# Fitting an antibody to a basic loop on a NUMOD1 domain

A loop rich in lysine and arginine poses a double problem: its charged tips need polar partners once taken from water, while its long hydrocarbon stems need something to lie against. This site, on a NUMOD1 domain-containing protein from Carnobacterium viridans, placed such a loop beside a partly hydrophobic patch.

Target sequence: MKSETEMKMIKRKRSKEVTVRNKFTGEEKVFNTVGEASEFLGCSRVHLSGIISGKRKNRTEYIFSTD

Starting antibody Fv: VH: QVQLVQSGAEVKKPGSSVKVSCKASGGTDDSNVISWVRQAPGQGLEWMGWIDSDFRLTNYAQKFQGRVIITADESSNTAYMELNSLKSEDTAVYYCAKEGLLPDQNDPDTQFEVIAIWGQGTMVTVSS VL: DIVLTQTPLSLPVSLGDQASISCRSSQSLVDSNGNTDLHWYLQKPGQSPKLLIYKASNRASGVPDRFSGSGSGTDFTLKISRVEAEDLGVYFCSQDYNLRQQTFGAGTKLELK

Predicted starting complex, target first:
């Protein structure tokens, strides 16, 4: 039976992490949320979410993935 | 409802430059992407490039690389297209066009991004 | 470069006719998300282009249901079930599959006989 601390750690990871990879250099950054990744990129969270879902065009040098 | 209003017609000599403005007004729109498309008299549409102000990126069609500069001023909601070293074959109507966020008819809660809103066009005549 | 070939280049009709316009792409326009990056525009005389159909088959707002788009991969069709006077003009297909080389078909002029 998992401890209460282990269950809190599992429940705490409810937000999707976003990996931002530069497709030319291969460098990666991992953000805890789409919102944090969007702040790094200088765009709205909705815009980045749209790119990740494929509904909006990805004009950037980055590849985005979520866990 | 977003509207795009362009600057007025221009007559230019070969070798000079032209800068056309495109002011966006009205409505709220999450897309900050403006494309420039031209149409020579009696001809089809030719894409020149785009500016994505959210990511501060530009891209130019290879034919215009080195002659076109596309910029935007976010404080005035105005995009600009400058075409240098003008030739007579650059005589055309120049359009700005804005990406719109349009629903997927099979999933109306999601949206597609596509060129949807066009300015009125700016006639640029290049003659000696 | 992605080439879009429209046929016919001129389509004379009578009002009330059905019209069918073809656009053929030199390569598939189905992107990695399964969306089809082919769009249709109408340019009426003296006017700017207006979006009619996006992503092959979605009608833009305010476009009458007599307009329909269909097709897959490389072959696309725009149909008008009953041509009205306001439908006259030049129809362009376009692709934004290649964001760095967007292209338009040469246009199909829908005109009265």
């Amino acid at each position: 039976m998992k401890s209460e601390t282990e269950m809190k750690m599992i429940k705490r990871k409810r937000s999707k992490e976003v990996t931002v990879r530069n497709k030319f250099t291969g460098e990666e950054k991992v953000f805890n949320t789409v919102g944090e990744a969007s702040e790094f990129l200088g765009c709205s969270r909705v815009h980045l979410s749209g790119i990740i879902s494929g509904k909006r065009k990805n004009r950037t040098e980055y590849i985005f993935s979520t866990d | 409802q977003v509207q795009l209003v362009q600057s007025g017609a221009e007559v230019k000599k070969p070798g000079s430059s032209v800068k056309v403005s495109c002011k966006a007004s009205g409505g709220t729109d999450d897309s900050n992407v403006i494309s420039w498309v031209r149409q020579a008299p009696g001809q089809g549409l030719e894409w020149m490039g785009w500016i994505d102000s959210d990511f501060r990126l530009t891209n130019y069609a290879q034919k215009f690389q080195g002659r076109v500069i596309i910029t935007a001023d976010e404080s005035s909601n105005t995009a600009y297209m400058e075409l240098n070293s003008l030739k007579s074959e650059d005589t055309a109507v120049y359009y700005c066009a804005k990406e719109g966020l349009l629903p997927d008819q099979n999933d109306p809660d999601t949206q597609f991004e596509v060129i949807a809103i066009w300015g009125q066009g700016t006639m640029v005549t290049v003659s000696s | 470069d992605i080439v879009l070939t429209q046929t016919p280049l001129s389509l004379p009709v009578s009002l009330g006719d059905q019209a069918s316009i073809s656009c053929r792409s030199s390569q598939s326009l189905v992107d990695s998300n399964g969306n089809t990056d082919l769009h249709w525009y109408l340019q009426k005389p003296g006017q700017s282009p207006k979006l009619l159909i996006y992503k092959a088959s979605n009608r833009a707002s305010g476009v009458p249901d007599r307009f329909s788009g269909s097709g897959s991969g490389t072959d696309f069709t725009l149909k008008i079930s009953r041509v009205e006077a306001e439908d006259l003009g030049v129809y362009f297909c376009s692709q934004d599959y290649n964001l760095r080389q967007q292209t338009f078909g040469a246009g199909t002029k829908l005109e009265l006989k």

All structures and binding outcomes here were computed, and none was measured. Binder residues carry HC (heavy chain) or LC (light chain), and unprefixed residues belong to the target. Numbering runs sequentially along each chain. At each step, a script made substitutions in the parent sequence, the best design so far.

## 1. HC aspartate 54 to glutamine and HC valine 114 to tryptophan

HC Asp54 lay against target His47 and hydrogen-bonded to it, while HC Val114 grazed Lys57. With this pair, the binder ended up binding worse in the prediction, and the parent stayed.

HC Gln54 touched Cys43 and His47 and bonded to the Ser44 backbone, but HC Trp114 found no steady partner. Despite new contacts elsewhere, HC Asp52 and HC Glu99 lost their salt bridges, a plausible cost attributable to neither substitution alone.

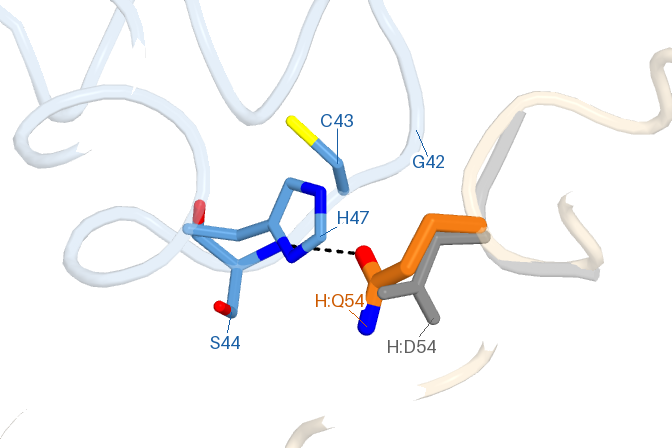
HC aspartate 54 to glutamine near Cys43, Ser44 and His47, with the old side chain gray, the new one orange and target residues blue. In every panel, a dashed line is a polar contact in that particular model; the discussion ignores those that don't recur across predictions.

## 2. HC serine 31 to glycine and HC aspartate 54 to proline

HC Ser31 brushed Arg56, and HC Asp54 bonded to His47. In the model, the pair appeared to weaken binding and was dropped.

HC Gly31 skimmed His47 and Arg56, while HC Pro54 met His47 without a hydrogen bond. That loss, or altered backbone flexibility at either position, may have mattered.

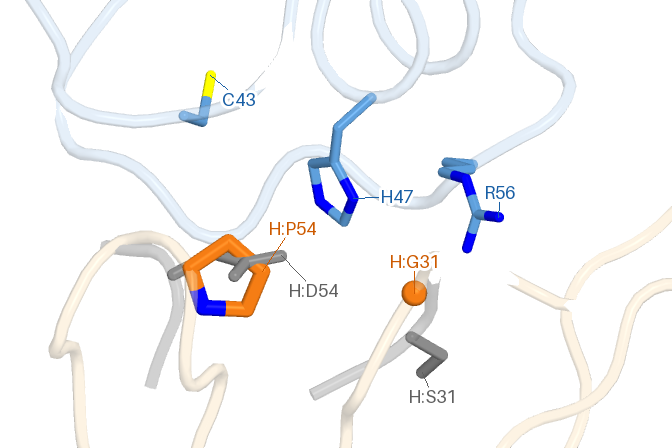
HC serine 31 to glycine and HC aspartate 54 to proline, with Cys43, His47 and Arg56.

## 3. HC isoleucine 115 to leucine

HC Ile115, in CDR-H3, had no steady target contact. The substitution raised predicted affinity and entered the parent sequence.

HC Leu115 only grazed Lys57, too little to explain the gain.

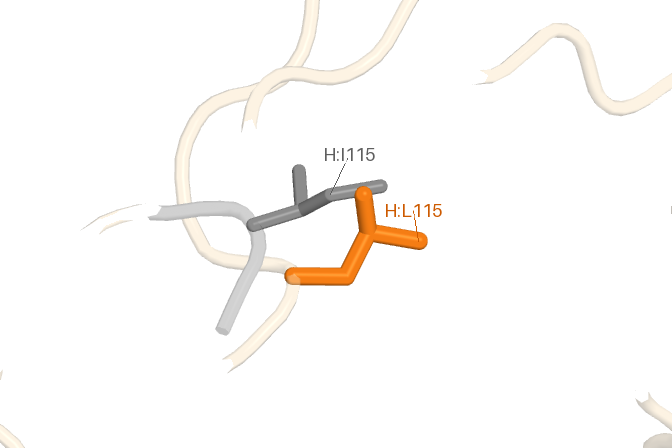
HC isoleucine 115 to leucine, with no target residue near enough to draw.

## 4. HC glutamate 113 to asparagine

HC Glu113, in CDR-H3, formed salt bridges with Arg56 and Arg59, lay against Arg56 and Lys57, and hydrogen-bonded to the backbones of Lys55 and Lys57. Against this variant, the parent remained by far the better predicted binder.

The variant could not be placed reliably. Shorter and neutral, asparagine probably could not sustain that network.

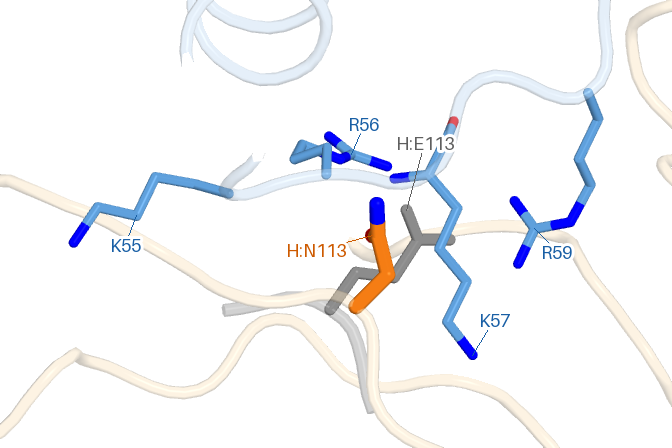
HC glutamate 113 to asparagine, overlaid on the parent's pose beside Lys55, Arg56, Lys57 and Arg59.

## 5. HC leucine 57 to isoleucine and HC glutamate 99 to alanine

HC Leu57 rested on Arg59, and HC Glu99 formed salt bridges with Lys57 and Arg59. The pair marked a regression in predicted binding and was discarded.

HC Ile57 touched Thr60 instead, HC Ala99 had no steady partner, and HC Asp52 lost Arg59. The missing charge pairs probably outweighed hydrogen bonds gained elsewhere, though the substitutions were not separated.

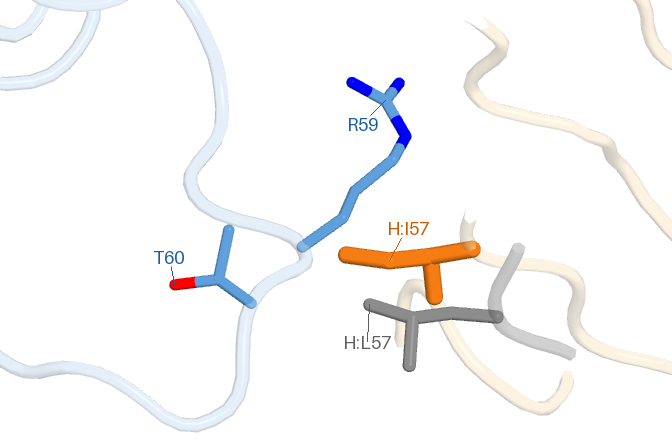
HC leucine 57 to isoleucine beside Arg59 and Thr60.

## 6. HC valine 33 to tyrosine

HC Val33, in CDR-H1, sat against Arg59. For this variant, computed affinity declined, and the parent stayed.

HC Tyr33 still touched Arg59, so the contacts left the decline unexplained. Its ring may have been too bulky.

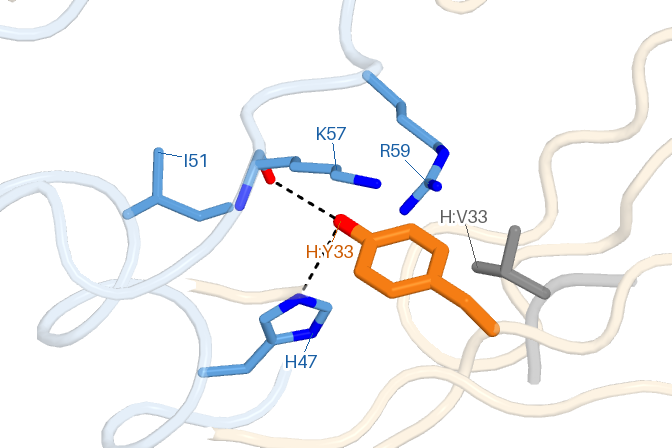
HC valine 33 to tyrosine among His47, Ile51, Lys57 and Arg59.

## 7. HC leucine 101 to histidine

HC Leu101, in CDR-H3, lay against Arg56. With histidine, the binder ended up with far worse predicted binding, so leucine remained.

HC His101 scarcely reached Arg56. A polar ring probably covered the arginine's stem less well than leucine had.

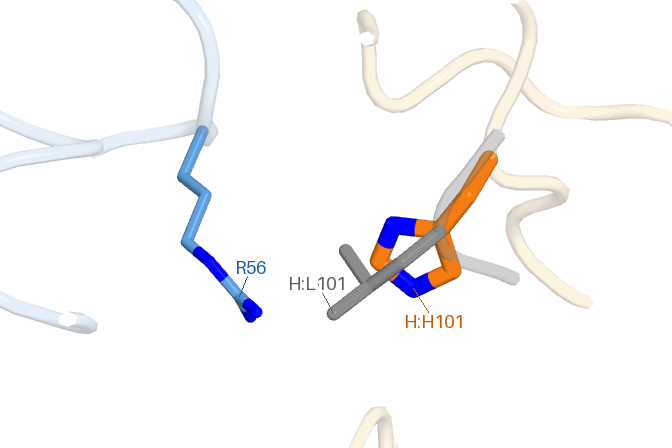
HC leucine 101 to histidine beside Arg56.

## 8. HC glutamate 99 to isoleucine

HC Glu99, in CDR-H3, paired with Lys57 and Arg59. In the model, isoleucine appeared to leave the antibody far worse at binding and was rejected.

HC Ile99 merely brushed Arg59. Although LC Asp37 picked up Lys57, replacing a carboxylate with hydrocarbon likely left the loop's charge poorly balanced.

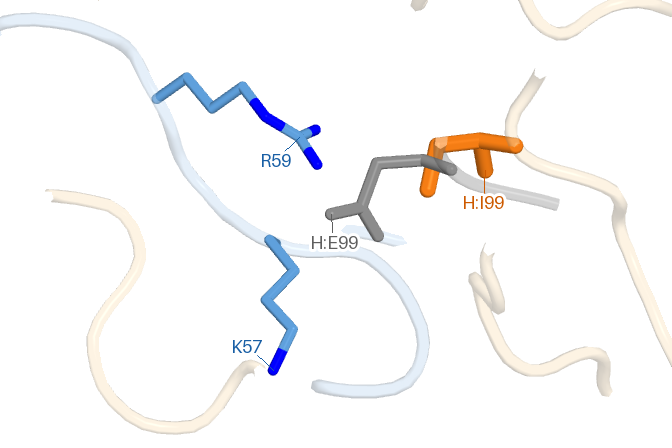
HC glutamate 99 to isoleucine beside Lys57 and Arg59.

## 9. HC glutamate 113 to lysine

HC Glu113 bridged Arg56 and Arg59. Lysine lowered predicted affinity sharply, leaving the parent unchanged.

No dependable bound arrangement emerged. A positive side chain would presumably have repelled both arginines.

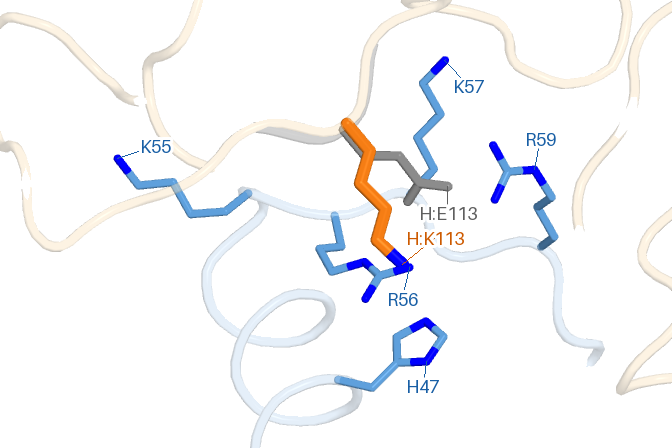
HC glutamate 113 to lysine, overlaid on the parent's pose near Lys55, Arg56, Lys57 and Arg59.

## 10. HC aspartate 54 to tyrosine

In this parent, HC Asp54 of CDR-H2 only skimmed His47. With tyrosine in place, the parent was roughly matched in predicted binding, and it was retained.

HC Tyr54 lay against Cys43 and His47 and bonded to the Ser44 backbone. Meanwhile LC Asp96 lost its packing against Lys57, so gains and losses may have cancelled.

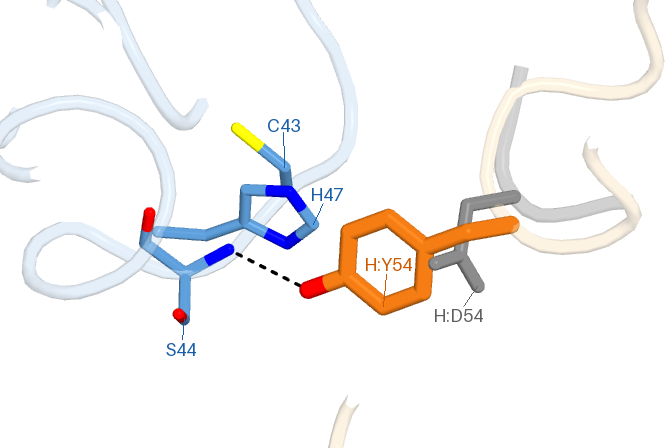
HC aspartate 54 to tyrosine beside Cys43, Ser44 and His47.

## 11. HC glutamate 113 to tyrosine

HC Glu113 held both the loop's backbone and its arginines. For the tyrosine variant, predicted affinity declined steeply, and glutamate stayed.

The modelled placement was too uncertain to read contacts. An aromatic ring can stack on arginine, but that apparently could not replace a negative charge.

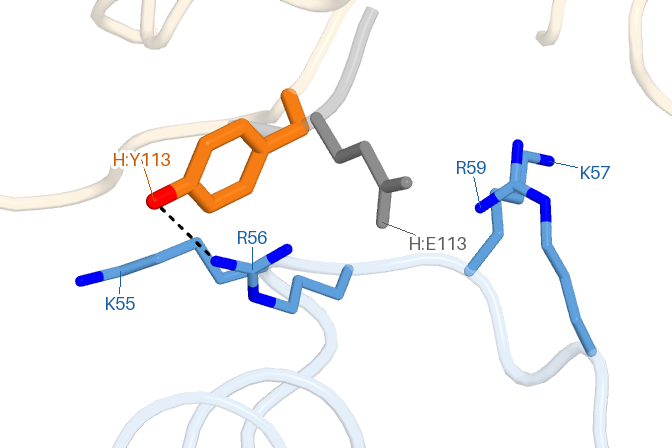
HC glutamate 113 to tyrosine with Lys55, Arg56, Lys57 and Arg59.

## 12. HC phenylalanine 55 to tyrosine

HC Phe55, in CDR-H2, nestled among Cys43, His47, Ile51 and Thr60. With tyrosine, the binder ended up weaker in the prediction, and the parent stood.

HC Tyr55 lost Ile51 but kept the others. Accommodating a hydroxyl may have shifted the ring away from that hydrophobic side chain.

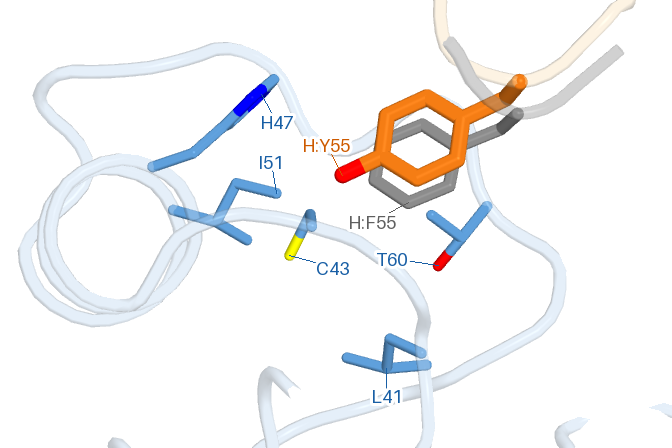
HC phenylalanine 55 to tyrosine among Cys43, His47, Ile51 and Thr60.

## 13. HC glutamate 113 to threonine

HC Glu113 reached both Arg56 and Arg59 with its carboxylate. Threonine greatly lowered computed affinity and was not kept.

The complex could not be modelled with confidence. Threonine probably lacked both the reach and the charge required.

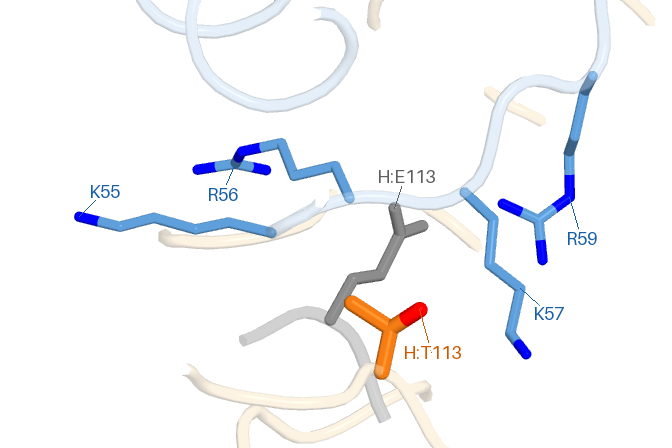
HC glutamate 113 to threonine with Lys55, Arg56, Lys57 and Arg59.

## 14. HC phenylalanine 55 to leucine and LC asparagine 35 to tyrosine

HC Phe55 covered the patch around Ile51, and LC Asn35 hydrogen-bonded to the Gly54 backbone. Against this pair, the parent remained the better predicted binder.

HC Leu55 lost Ile51, and LC Tyr35 made no lasting contact. Either loss could have contributed.

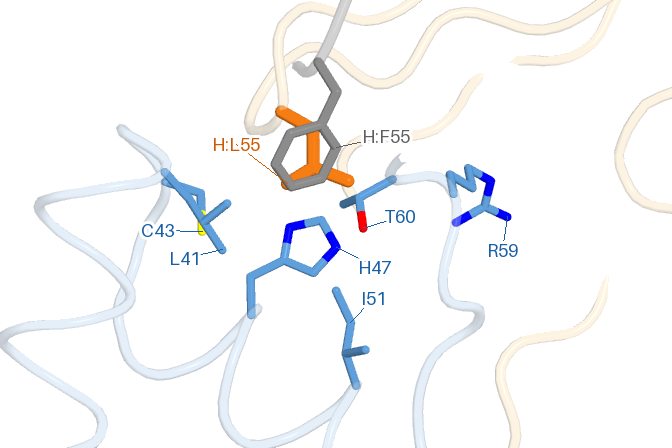
HC phenylalanine 55 to leucine among Cys43, His47, Ile51 and Thr60.

## 15. HC phenylalanine 55 to tryptophan and HC glutamine 111 to tyrosine

HC Phe55 touched Cys43, His47, Ile51 and Thr60, while HC Gln111 grazed Lys55. The pair was a setback for predicted binding and was dropped.

HC Trp55 exchanged His47 for Leu41, HC Tyr111 still only grazed Lys55, and HC Glu113 lost its salt bridge to Arg56. Added bulk at either position may have disturbed the fit.

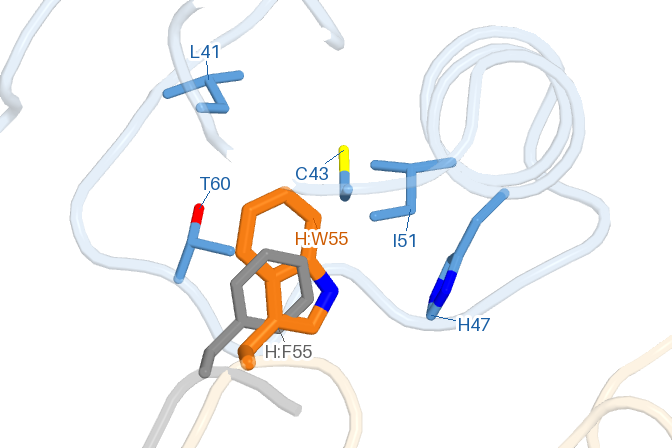
HC phenylalanine 55 to tryptophan among Leu41, Cys43, His47, Ile51 and Thr60.

## 16. HC valine 33 to isoleucine

HC Val33 rested against Arg59. In the model, isoleucine appeared to improve binding, and it joined the parent sequence.

HC Ile33 kept that contact, and HC Gln111 gained a hydrogen bond to Lys55, although HC Asp52 lost its salt bridge to Arg59. One extra carbon may have improved the fit where tyrosine had been too large.

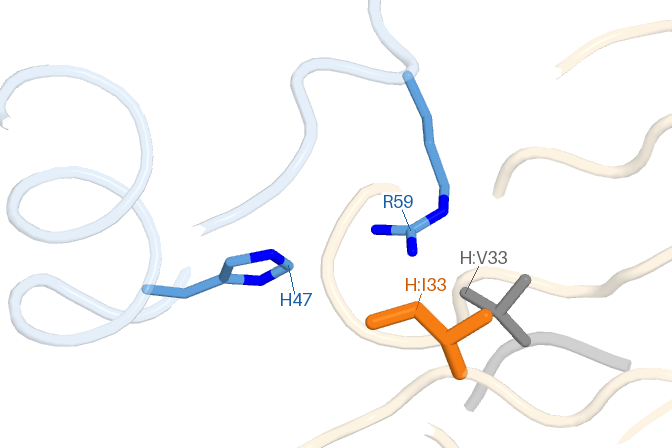
HC valine 33 to isoleucine beside His47 and Arg59.

## 17. HC asparagine 32 to proline and LC arginine 100 to threonine

HC Asn32 lightly touched His47, as LC Arg100 did Arg59. Together the substitutions raised predicted affinity, and both were carried forward.

HC Pro32 settled against His47, while LC Thr100 had no steady contact. Lys55 traded HC Gln111 for HC Asp104, HC Thr110 and HC Phe112, and HC Glu99 lost its bridge to Lys57. Better packing or less positive charge near the loop could have helped, but neither substitution was tested alone.

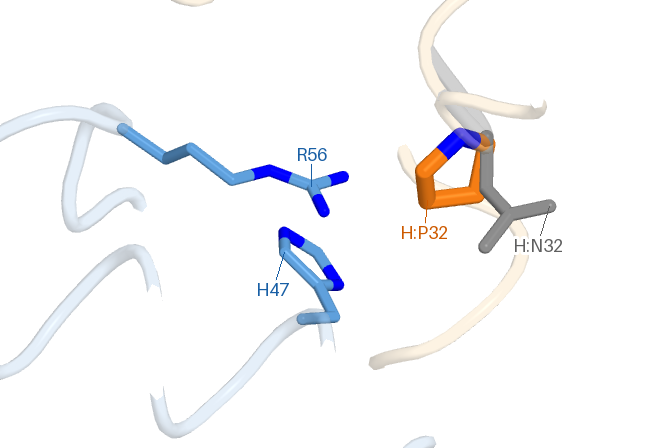
HC asparagine 32 to proline beside His47 and Arg56.

## 18. HC aspartate 54 to asparagine

HC Asp54 now lay against Cys43, Ser44 and His47, hydrogen-bonding to His47 and the Ser44 backbone. Against this variant, the parent remained much the stronger predicted binder.

HC Asn54 only brushed Gly42, Cys43 and His47. The amide apparently could not maintain the aspartate's bonds. Tyrosine had been tolerated when aspartate was scarcely engaged, suggesting that this position's demands depended on its surroundings.

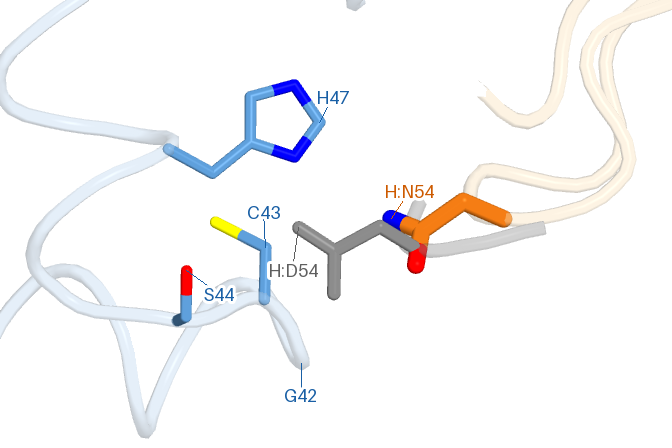
HC aspartate 54 to asparagine near Gly42, Cys43, Ser44 and His47.

## What the target asked of a binder

The best design came from step 17: VH: QVQLVQSGAEVKKPGSSVKVSCKASGGTDDSPIISWVRQAPGQGLEWMGWIDSDFRLTNYAQKFQGRVIITADESSNTAYMELNSLKSEDTAVYYCAKEGLLPDQNDPDTQFEVLAIWGQGTMVTVSS VL: DIVLTQTPLSLPVSLGDQASISCRSSQSLVDSNGNTDLHWYLQKPGQSPKLLIYKASNRASGVPDRFSGSGSGTDFTLKISRVEAEDLGVYFCSQDYNLTQQTFGAGTKLELK

It carried HC Pro32, HC Ile33, HC Leu115 and LC Thr100, and was predicted to bind far better than the start, with a confidently modelled interface.

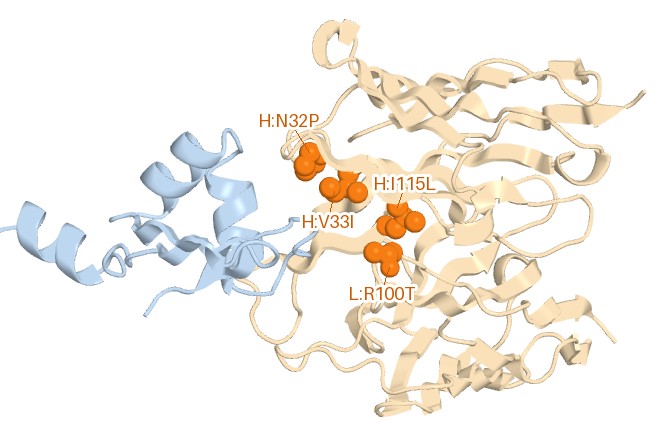
The final complex, with the target pale blue, the binder pale orange and the changed side chains as orange spheres.

The predictions favored acids facing the basic loop, above all HC Glu113 for Arg56 and Arg59 and HC Glu99 for Arg59. HC Asp104 paired with Lys55, and LC Asp37 and LC Asp96 with Lys57. Beside these charges, they favored medium-sized aliphatic side chains: HC Leu101 on Arg56 and HC Ile33 on Arg59.

At the neighboring patch, they preferred the plain aromatic ring of HC Phe55, spanning His47 and Ile51, and, in the final setting, a hydrogen-bonding aspartate at HC 54. They disfavored removing or reversing the charge of either glutamate, putting polar rings at HC 33 or HC 101, and adding a hydroxyl at HC 55.